The target is excisionase from Streptococcaceae.

Target sequence: MKENINNFPDVMVNKQELIEKYFPYFKVGTLNKYILNIADNEQFKHVILRPSTRMTMINVRGFYLYLRWCEKRRFK

Starting nanobody, numbered sequentially along the chain: QLQLVESGGGLVQAGGSMRLSCAASGSISNGLMGWHRQAPGKQRELVAAIFLVIIDYDDSVKGRFTISRDNTKNTVYLQMNSLKVEDTAVYYCARYRVGRPSEAYWGQGTQVTVSS

Co-folded model of the target and the binder:
């Protein structure tokens, strides 16, 4: 069985939906760390949209692709 | 069908260490993997989860347990340090299905017994 990009659609979601639908069993605090890192990354900052200080929207596919990019960079 | 086989359990004294292994019959490189445990008379509870670079732990084991994986061996590990009697349980490896999170592949489990 393979995970593929189609399981991570090109849609914007809030943090709660990101966890509940796509990244179950992970805590909001853990995902927040990656959201902050994405927002500070020139290649990926478009994945995060912050219309206000209380609202963060995340592109699900973009978040997944960022994690894949990180995984590839994690060679010794 | 994906198969998961846990190994490495046994008897250990409190304060000791143990490493569990979960060998998968297929690739785990893009898999959402986890360890759960079930003590007698209790519900199965999440211990640790790993997906790509993301790792998370139940608060009761954070700092003592480490989940890791070796994609070339299709194996997930749980390093357990500073073991306590309350860590006694059957430990299960799981592969979760994205888009179907209530459906998972489970191993048969390995018993961990921590004696005082």

None of these binders has been made or assayed; structures and outcomes alike are computed.

## Mutant 1

Problem: The CDR2 swap p.Ile54Val would impair recognition of the target. True?

Solution: Not true; predicted recognition stays about level. Valine is one carbon shorter than isoleucine but still rests against the target's Phe26, Tyr34 and Leu67, so either branched, nonpolar side chain seems to suit this patch. The starting design remains the incumbent, the best so far and the base for each new mutant.

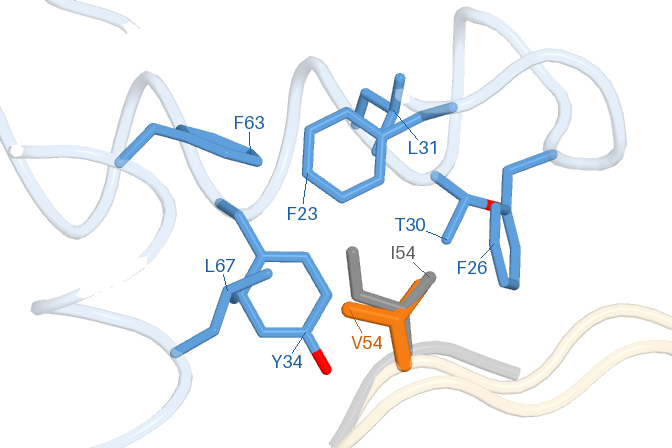
The swap p.Ile54Val, with the old side chain gray, the new one orange and target residues, including Phe26, Tyr34 and Leu67, blue. Throughout, dashed lines are the polar contacts of just the one model drawn; some don't hold up in repeat predictions, and the text doesn't count them.

## Mutant 2

Problem: Should p.Asp56Asn/p.Tyr96Phe, in CDR2 and CDR3, go into the affinity-maturation round?

Solution: No; the pair is predicted to undermine binding. In the incumbent, Asp56 hydrogen-bonds to the target's Thr30 and Lys27 backbone, while binder Tyr96 leans on target Tyr25. The swaps remove a negative charge and a ring hydroxyl. The mutant cannot be placed reliably on the target, and neither loss can be singled out.

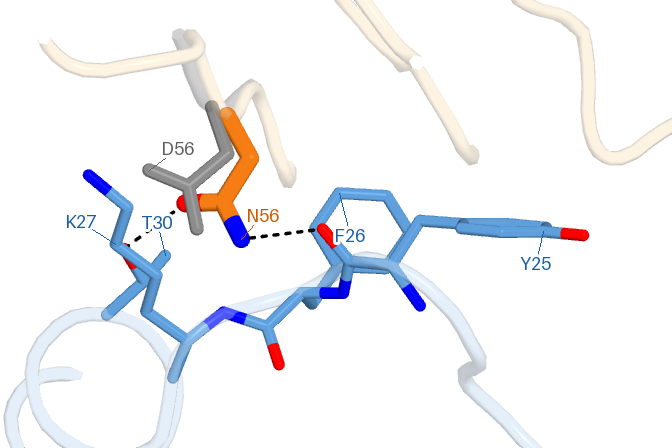
The swap p.Asp56Asn beside target Tyr25, Phe26, Lys27 and Thr30.

## Mutant 3

Problem: Is the CDR2 mutant p.Ile54His/p.Asp56Gln worse at binding than the incumbent?

Solution: Yes, far worse in the prediction. Histidine brings a polar ring to where isoleucine meets the target's Phe26, Tyr34 and Leu67. Glutamine is longer than the hydrogen-bonding aspartate and lacks its charge. Either could spoil the fit, but no trustworthy bound structure emerges to show how.

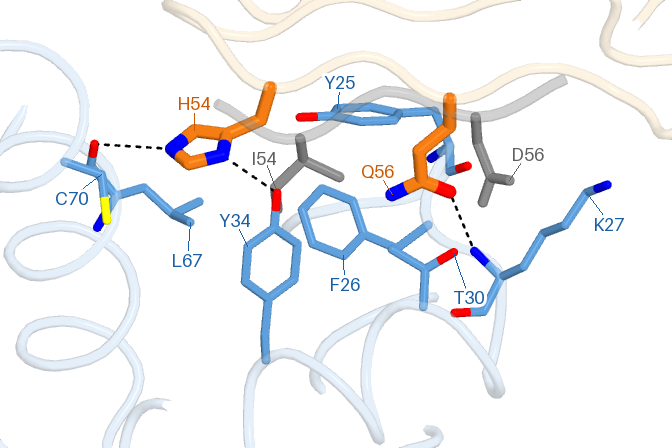
The swaps p.Ile54His/p.Asp56Gln among target Phe26, Lys27, Thr30, Tyr34 and Leu67.

## Mutant 4

Problem: The CDR1 swap p.Leu32Met would impair recognition of the target. True?

Solution: Not true; predicted recognition improves greatly. Leucine touches the target's Pro24 and Phe26, whereas methionine lies against Phe23 and Phe26. The binder's framework His36 also gains contact with target Tyr25. Methionine's flexible, unbranched chain and polarizable sulfur probably suit the phenylalanine rings better. This mutant becomes the incumbent.

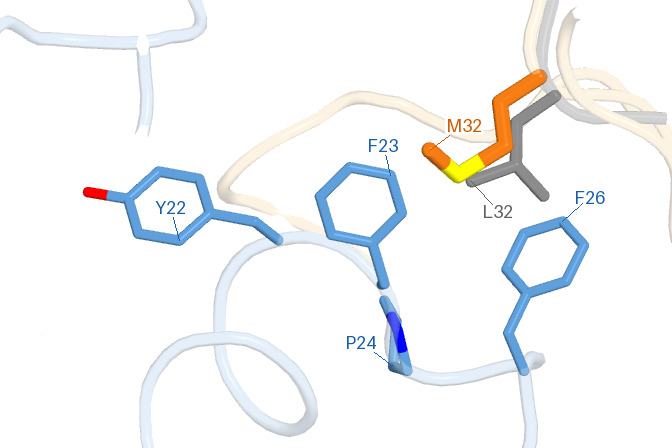
The swap p.Leu32Met beside target Tyr22, Phe23, Pro24 and Phe26.

## Mutant 5

Problem: Should p.Ile54Tyr, in CDR2, go into the affinity-maturation round?

Solution: No; it is expected to undermine binding severely. The incumbent's Ile54 nestles among the target's Phe23, Phe26, Tyr34 and Leu67. Aromatic neighbours might seem to invite another ring, but tyrosine is probably too bulky for the space. The mutant's position on the target is too uncertain to confirm this.

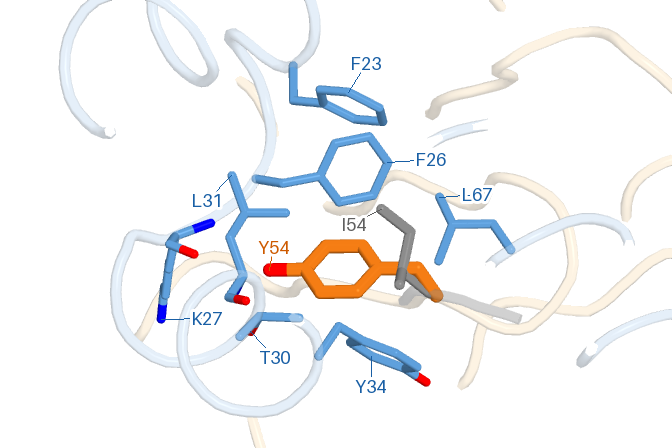
The p.Ile54Tyr mutant laid onto the earlier design's pose, with target Phe23, Phe26, Tyr34 and Leu67.

## Mutant 6

Problem: Is the CDR2 mutant p.Phe51Met worse at binding than the incumbent?

Solution: Yes, it is modelled as worse. Binder Phe51 sits in a cluster formed by the target's Phe8, Phe23, Phe26, Tyr64 and Leu67. Methionine keeps the aromatic partners but no longer reaches Leu67, suggesting that a broad, rigid ring fills this site better than a slender chain.

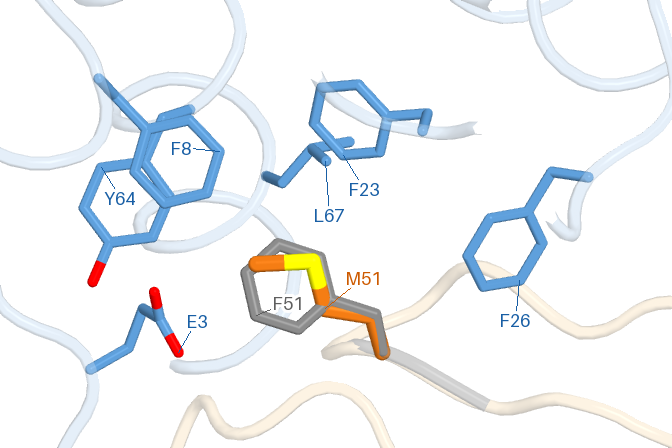
The swap p.Phe51Met among target Phe8, Phe23, Phe26, Tyr64 and Leu67.

## Mutant 7

Problem: The CDR2 swap p.Val53Lys would impair recognition of the target. True?

Solution: True; predicted recognition falls sharply. Valine contacts the target's Tyr34, Cys70 and Glu71. Lysine adds a hydrogen bond to the Cys70 backbone but gives up the packing against Tyr34, and forms no salt bridge with Glu71. Binder Leu52 also loses target Tyr64. The lost packing apparently outweighs the new bond.

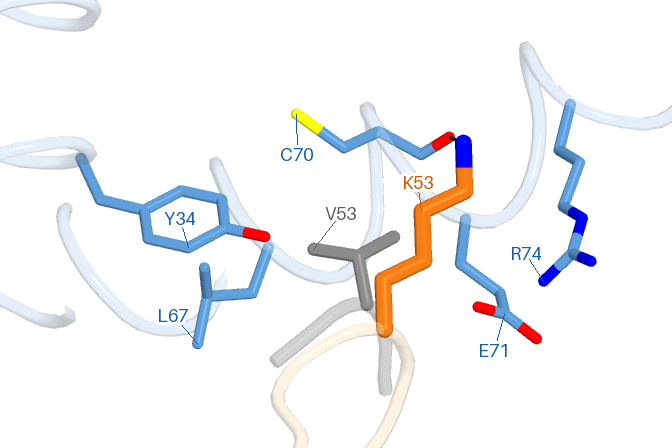
The swap p.Val53Lys beside target Tyr34, Cys70, Glu71 and Arg74.

## Mutant 8

Problem: Should p.Ile54Ser, in CDR2, go into the affinity-maturation round?

Solution: No; computed binding is much weaker, and no dependable binding mode appears. Small, polar serine probably cannot replace isoleucine's nonpolar surface against the target's Phe23, Phe26, Tyr34 and Leu67. With valine tolerated and tyrosine disfavored, the site seems to prefer a medium-sized aliphatic group.

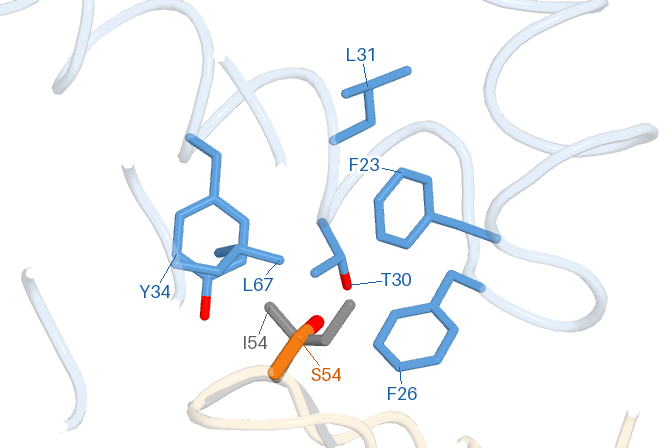
The swap p.Ile54Ser among target Phe23, Phe26, Tyr34 and Leu67.

## Mutant 9

Problem: Is the CDR1 mutant p.Asn30Tyr/p.Met32Ile worse at binding than the incumbent?

Solution: Yes, it is predicted to be worse. Binder Tyr30 keeps the backbone hydrogen bond to target Asn4 but loses asparagine's packing there. Binder Ile32 retains target Phe26 without reaching Phe23, and binder His36 parts from target Tyr25. Isoleucine may lack methionine's reach, although either swap could be responsible.

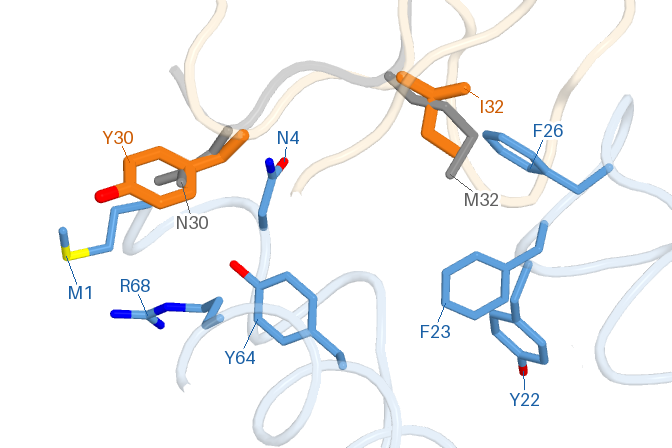
The swaps p.Asn30Tyr/p.Met32Ile near target Asn4, Phe23 and Phe26.

## Mutant 10

Problem: The CDR1 swap p.Met32Ser would impair recognition of the target. True?

Solution: True; modelled recognition is badly impaired. Methionine spans the target's Phe23 and Phe26, while serine makes no consistent contact with the target at all. This lone swap supports the idea that the position needs a long, nonpolar side chain to reach those rings.

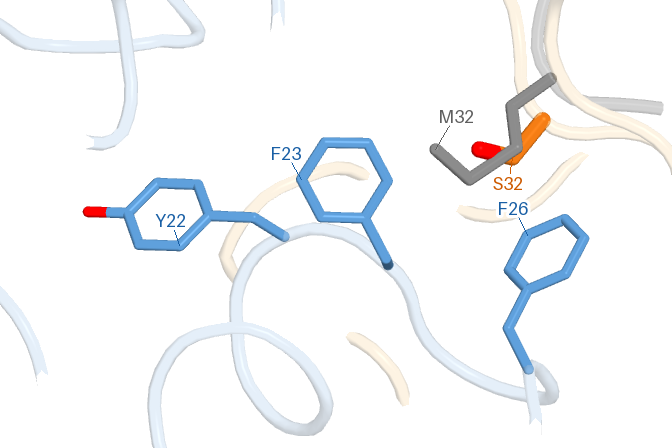
The swap p.Met32Ser beside target Tyr22, Phe23 and Phe26.

## Mutant 11

Problem: Should p.Ile54Val/p.Val98Pro, in CDR2 and CDR3, go into the affinity-maturation round?

Solution: Yes; the pair is predicted to boost binding, and both swaps join Met32 in the incumbent. Binder Val54 lets go of target Phe23 but keeps Phe26, Tyr34 and Leu67. Binder Pro98 drops target Asn7 but keeps Phe8 and Tyr22.

The gains lie elsewhere: the binder's Val53 backbone hydrogen-bonds to target Glu71, and binder Tyr96 and Pro101 reach target Pro24 and Lys21, respectively. Proline may hold CDR3 in a favorable shape. Although p.Ile54Val alone is about neutral in the starting design, neither swap is isolated in this background, so the credit stays with the pair.

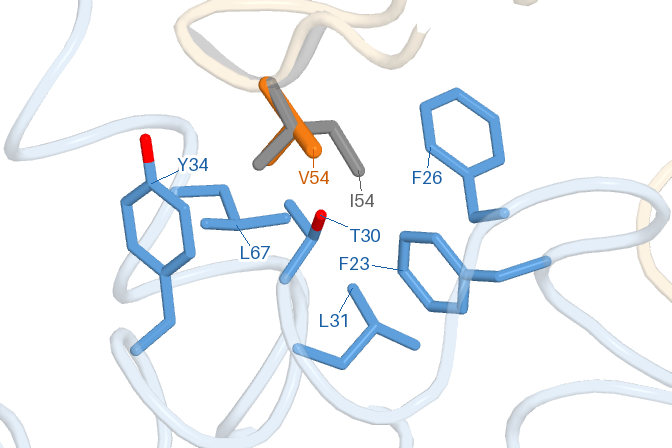
The swap p.Ile54Val among target Phe23, Phe26, Tyr34 and Leu67.

## Mutant 12

Problem: Is the CDR2 mutant p.Val53His worse at binding than the incumbent?

Solution: Yes, its computed binding is worse. Histidine keeps valine's packing against the target's Tyr34, Cys70, Glu71 and Arg74, adds Leu67, and hydrogen-bonds to Tyr34 and Glu71. However, its backbone no longer bonds to Tyr34, binder Leu52 loses target Tyr64, and binder Arg69 loses its salt bridge with target Glu71. The larger residue seems to gain contacts at its neighbours' expense.

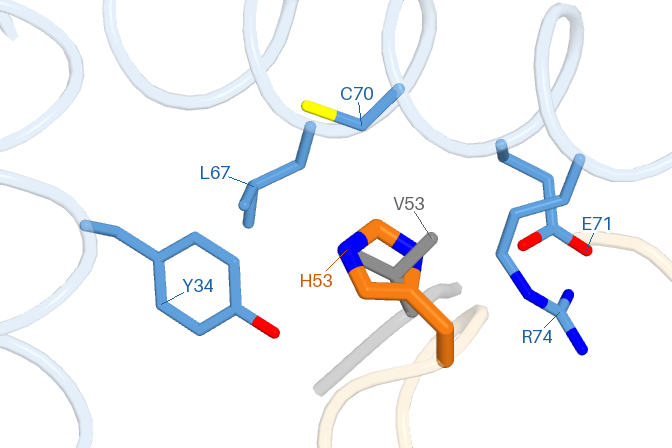
The swap p.Val53His beside target Tyr34, Leu67, Cys70, Glu71 and Arg74.

## Mutant 13

Problem: The CDR3 swap p.Tyr96Pro would impair recognition of the target. True?

Solution: True; recognition is expected to suffer. Proline touches the target's Pro24 and Tyr25, as tyrosine does, but the wider interface shifts. Binder Met32 and Ala49 now meet target Tyr25, and binder His36 hydrogen-bonds to it. Meanwhile binder Ala49 and Asp56 lose target Phe26, and binder Phe51 loses target Phe8. Giving up those phenylalanine contacts appears to be a poor trade.

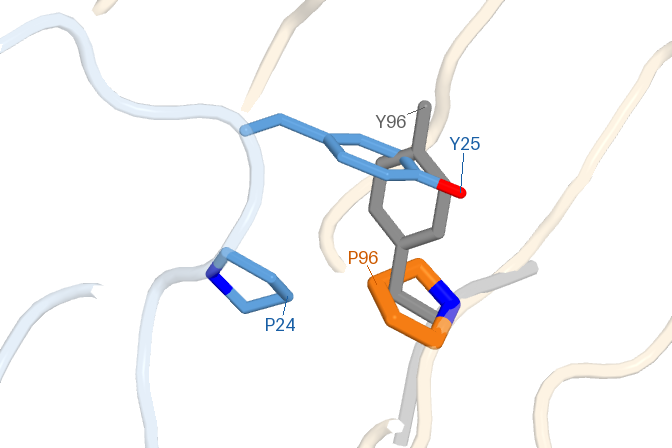
The swap p.Tyr96Pro beside target Pro24 and Tyr25.

## Mutant 14

Problem: Should p.Tyr96Val, in CDR3, go into the affinity-maturation round?

Solution: No; it weakens predicted binding. Valine also keeps the target's Pro24 and Tyr25, and brings the same shift toward Tyr25 and away from target Phe26 and Phe8. Since valine and proline behave alike, the likelier cause is the loss of tyrosine's large side chain, rather than proline's backbone constraint.

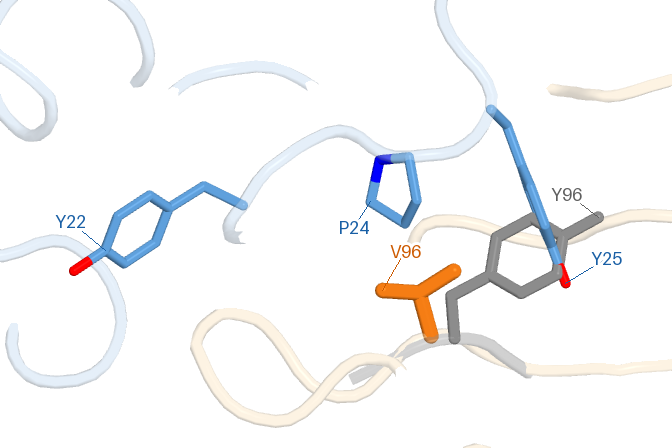
The swap p.Tyr96Val beside target Tyr22, Pro24 and Tyr25.

## Mutant 15

Problem: With Val54 and Pro98 now in the binder, is p.Phe51Met worse at binding than the incumbent?

Solution: Yes, it is predicted to be far worse. Methionine again keeps the target's Phe8, Phe23, Phe26 and Tyr64 but misses Leu67, and a new contact between binder Pro98 and target Asn7 does not compensate. The ring seems important in both backgrounds, though the contacts do not explain the larger penalty here.

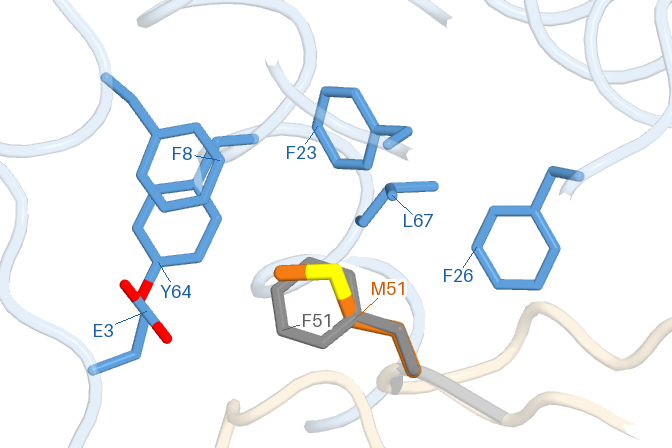
The swap p.Phe51Met among target Phe8, Phe23, Phe26, Tyr64 and Leu67.

## Mutant 16

Problem: The CDR3 swap p.Pro98Ser would impair recognition of the target. True?

Solution: True; computed recognition drops steeply. Proline lies against the target's Phe8 and Tyr22, whereas serine only grazes Asn7. Binder Phe51 also loses target Leu67, binder Tyr96 loses target Pro24, and the binder's Val53 backbone no longer bonds to target Glu71. These scattered losses suggest that proline supplies both a nonpolar surface and a loop shape that helps seat the nanobody.

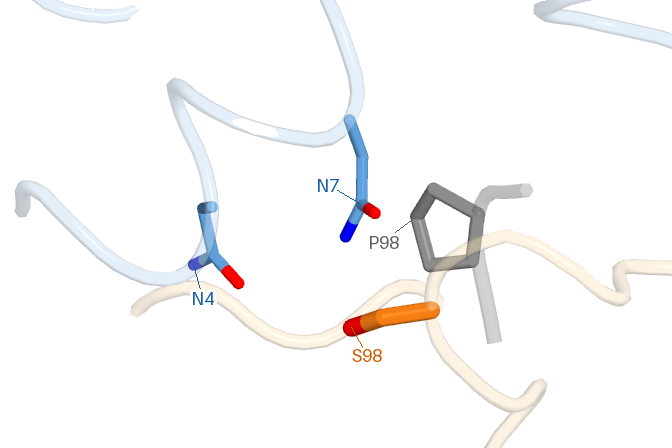
The swap p.Pro98Ser, with the old binder laid onto the new pose, near target Asn4 and Asn7.

## Mutant 17

Problem: Should the CDR2 swap p.Asp56Asn, on its own, go into the affinity-maturation round?

Solution: No; it is predicted to undermine binding heavily. Asparagine keeps only the hydrogen bond to target Thr30, losing aspartate's bond to the Lys27 backbone and its packing against Phe26, Lys27 and Thr30. Binder Met32 and Ala49 also lose target Phe26, and binder Pro101 loses target Pro24. Despite their similar size, a carboxylate accepts hydrogen bonds more strongly than an amide, and its charge may suit the nearby lysine.

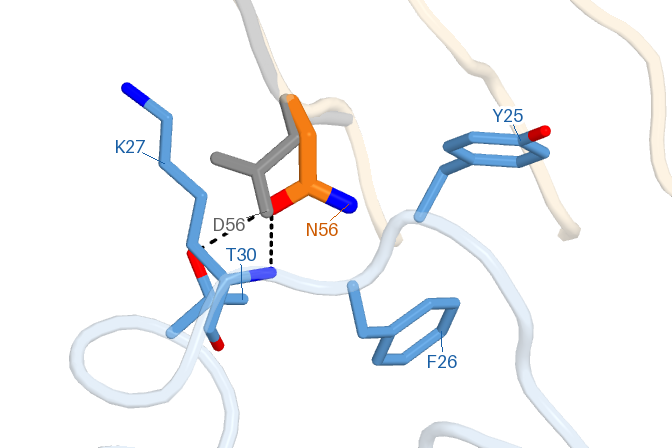
The swap p.Asp56Asn beside target Tyr25, Phe26, Lys27 and Thr30.

## Mutant 18

Problem: Is the CDR2 mutant p.Leu52Val/p.Val54Ser worse at binding than the incumbent?

Solution: Yes, far worse as modelled, with no convincing placement on the target. The incumbent's Leu52 lies along the target's helical Tyr64, Leu67, Arg68 and Glu71, and its Val54 meets target Phe26, Tyr34 and Leu67. Both swaps remove nonpolar surface. Serine alone at position 54 is very costly in Mutant 8, so it could account for this result; the effect of shortening Leu52 remains unknown.

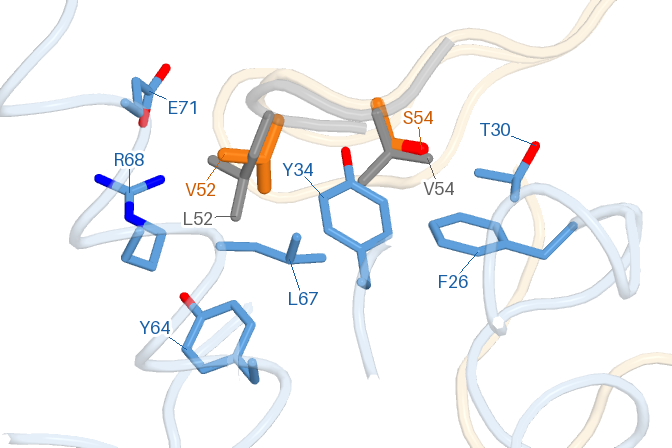
The swaps p.Leu52Val/p.Val54Ser among target Phe26, Tyr34, Tyr64, Leu67, Arg68 and Glu71.

## The resulting design

The best design overall carries p.Leu32Met/p.Ile54Val/p.Val98Pro. It is predicted to bind far better than the starting nanobody, and its interface is modelled with confidence.

Final sequence: QLQLVESGGGLVQAGGSMRLSCAASGSISNGMMGWHRQAPGKQRELVAAIFLVVIDYDDSVKGRFTISRDNTKNTVYLQMNSLKVEDTAVYYCARYRPGRPSEAYWGQGTQVTVSS

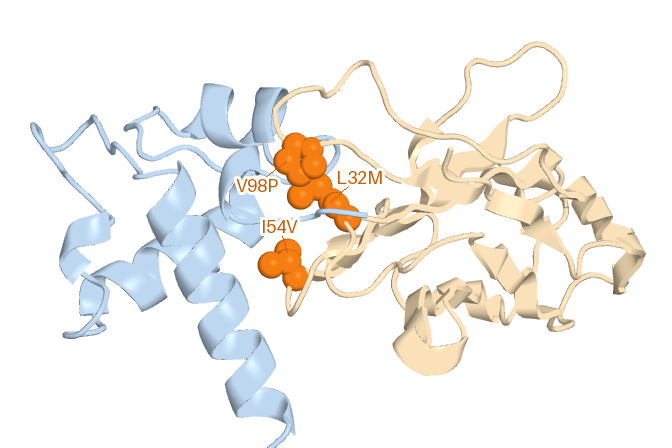
The whole final complex, with the target pale blue, the binder pale orange and the side chains that differ from the start as orange spheres.

## What this target wants

The predictions favor a binder that fits nonpolar side chains closely against the target's Phe8, Phe23, Phe26, Tyr34, Tyr64 and Leu67. The binder's CDR2 carries much of this, with an aromatic ring at 51, compact valine at 53 and valine or isoleucine at 54, alongside Leu52. In CDR1, the predictions prefer long, flexible methionine at 32. In CDR3, they prefer tyrosine at 96, against target Pro24 and Tyr25, and proline at 98, against target Phe8 and Tyr22.

Among polar contacts, they favor aspartate at binder position 56, bonded to the target's Thr30 and Lys27 backbone. The final model also keeps salt bridges from binder Asp59 and Arg69 to target Lys27 and Glu71, though no swap tests these directly.

The predictions argue against serine at binder positions 32, 54 and 98, methionine at 51, larger polar residues at 53 and 54, asparagine at 56, and proline or valine at 96. They also disfavor swaps that buy a new hydrogen bond at the price of existing packing against the target's aromatic rings.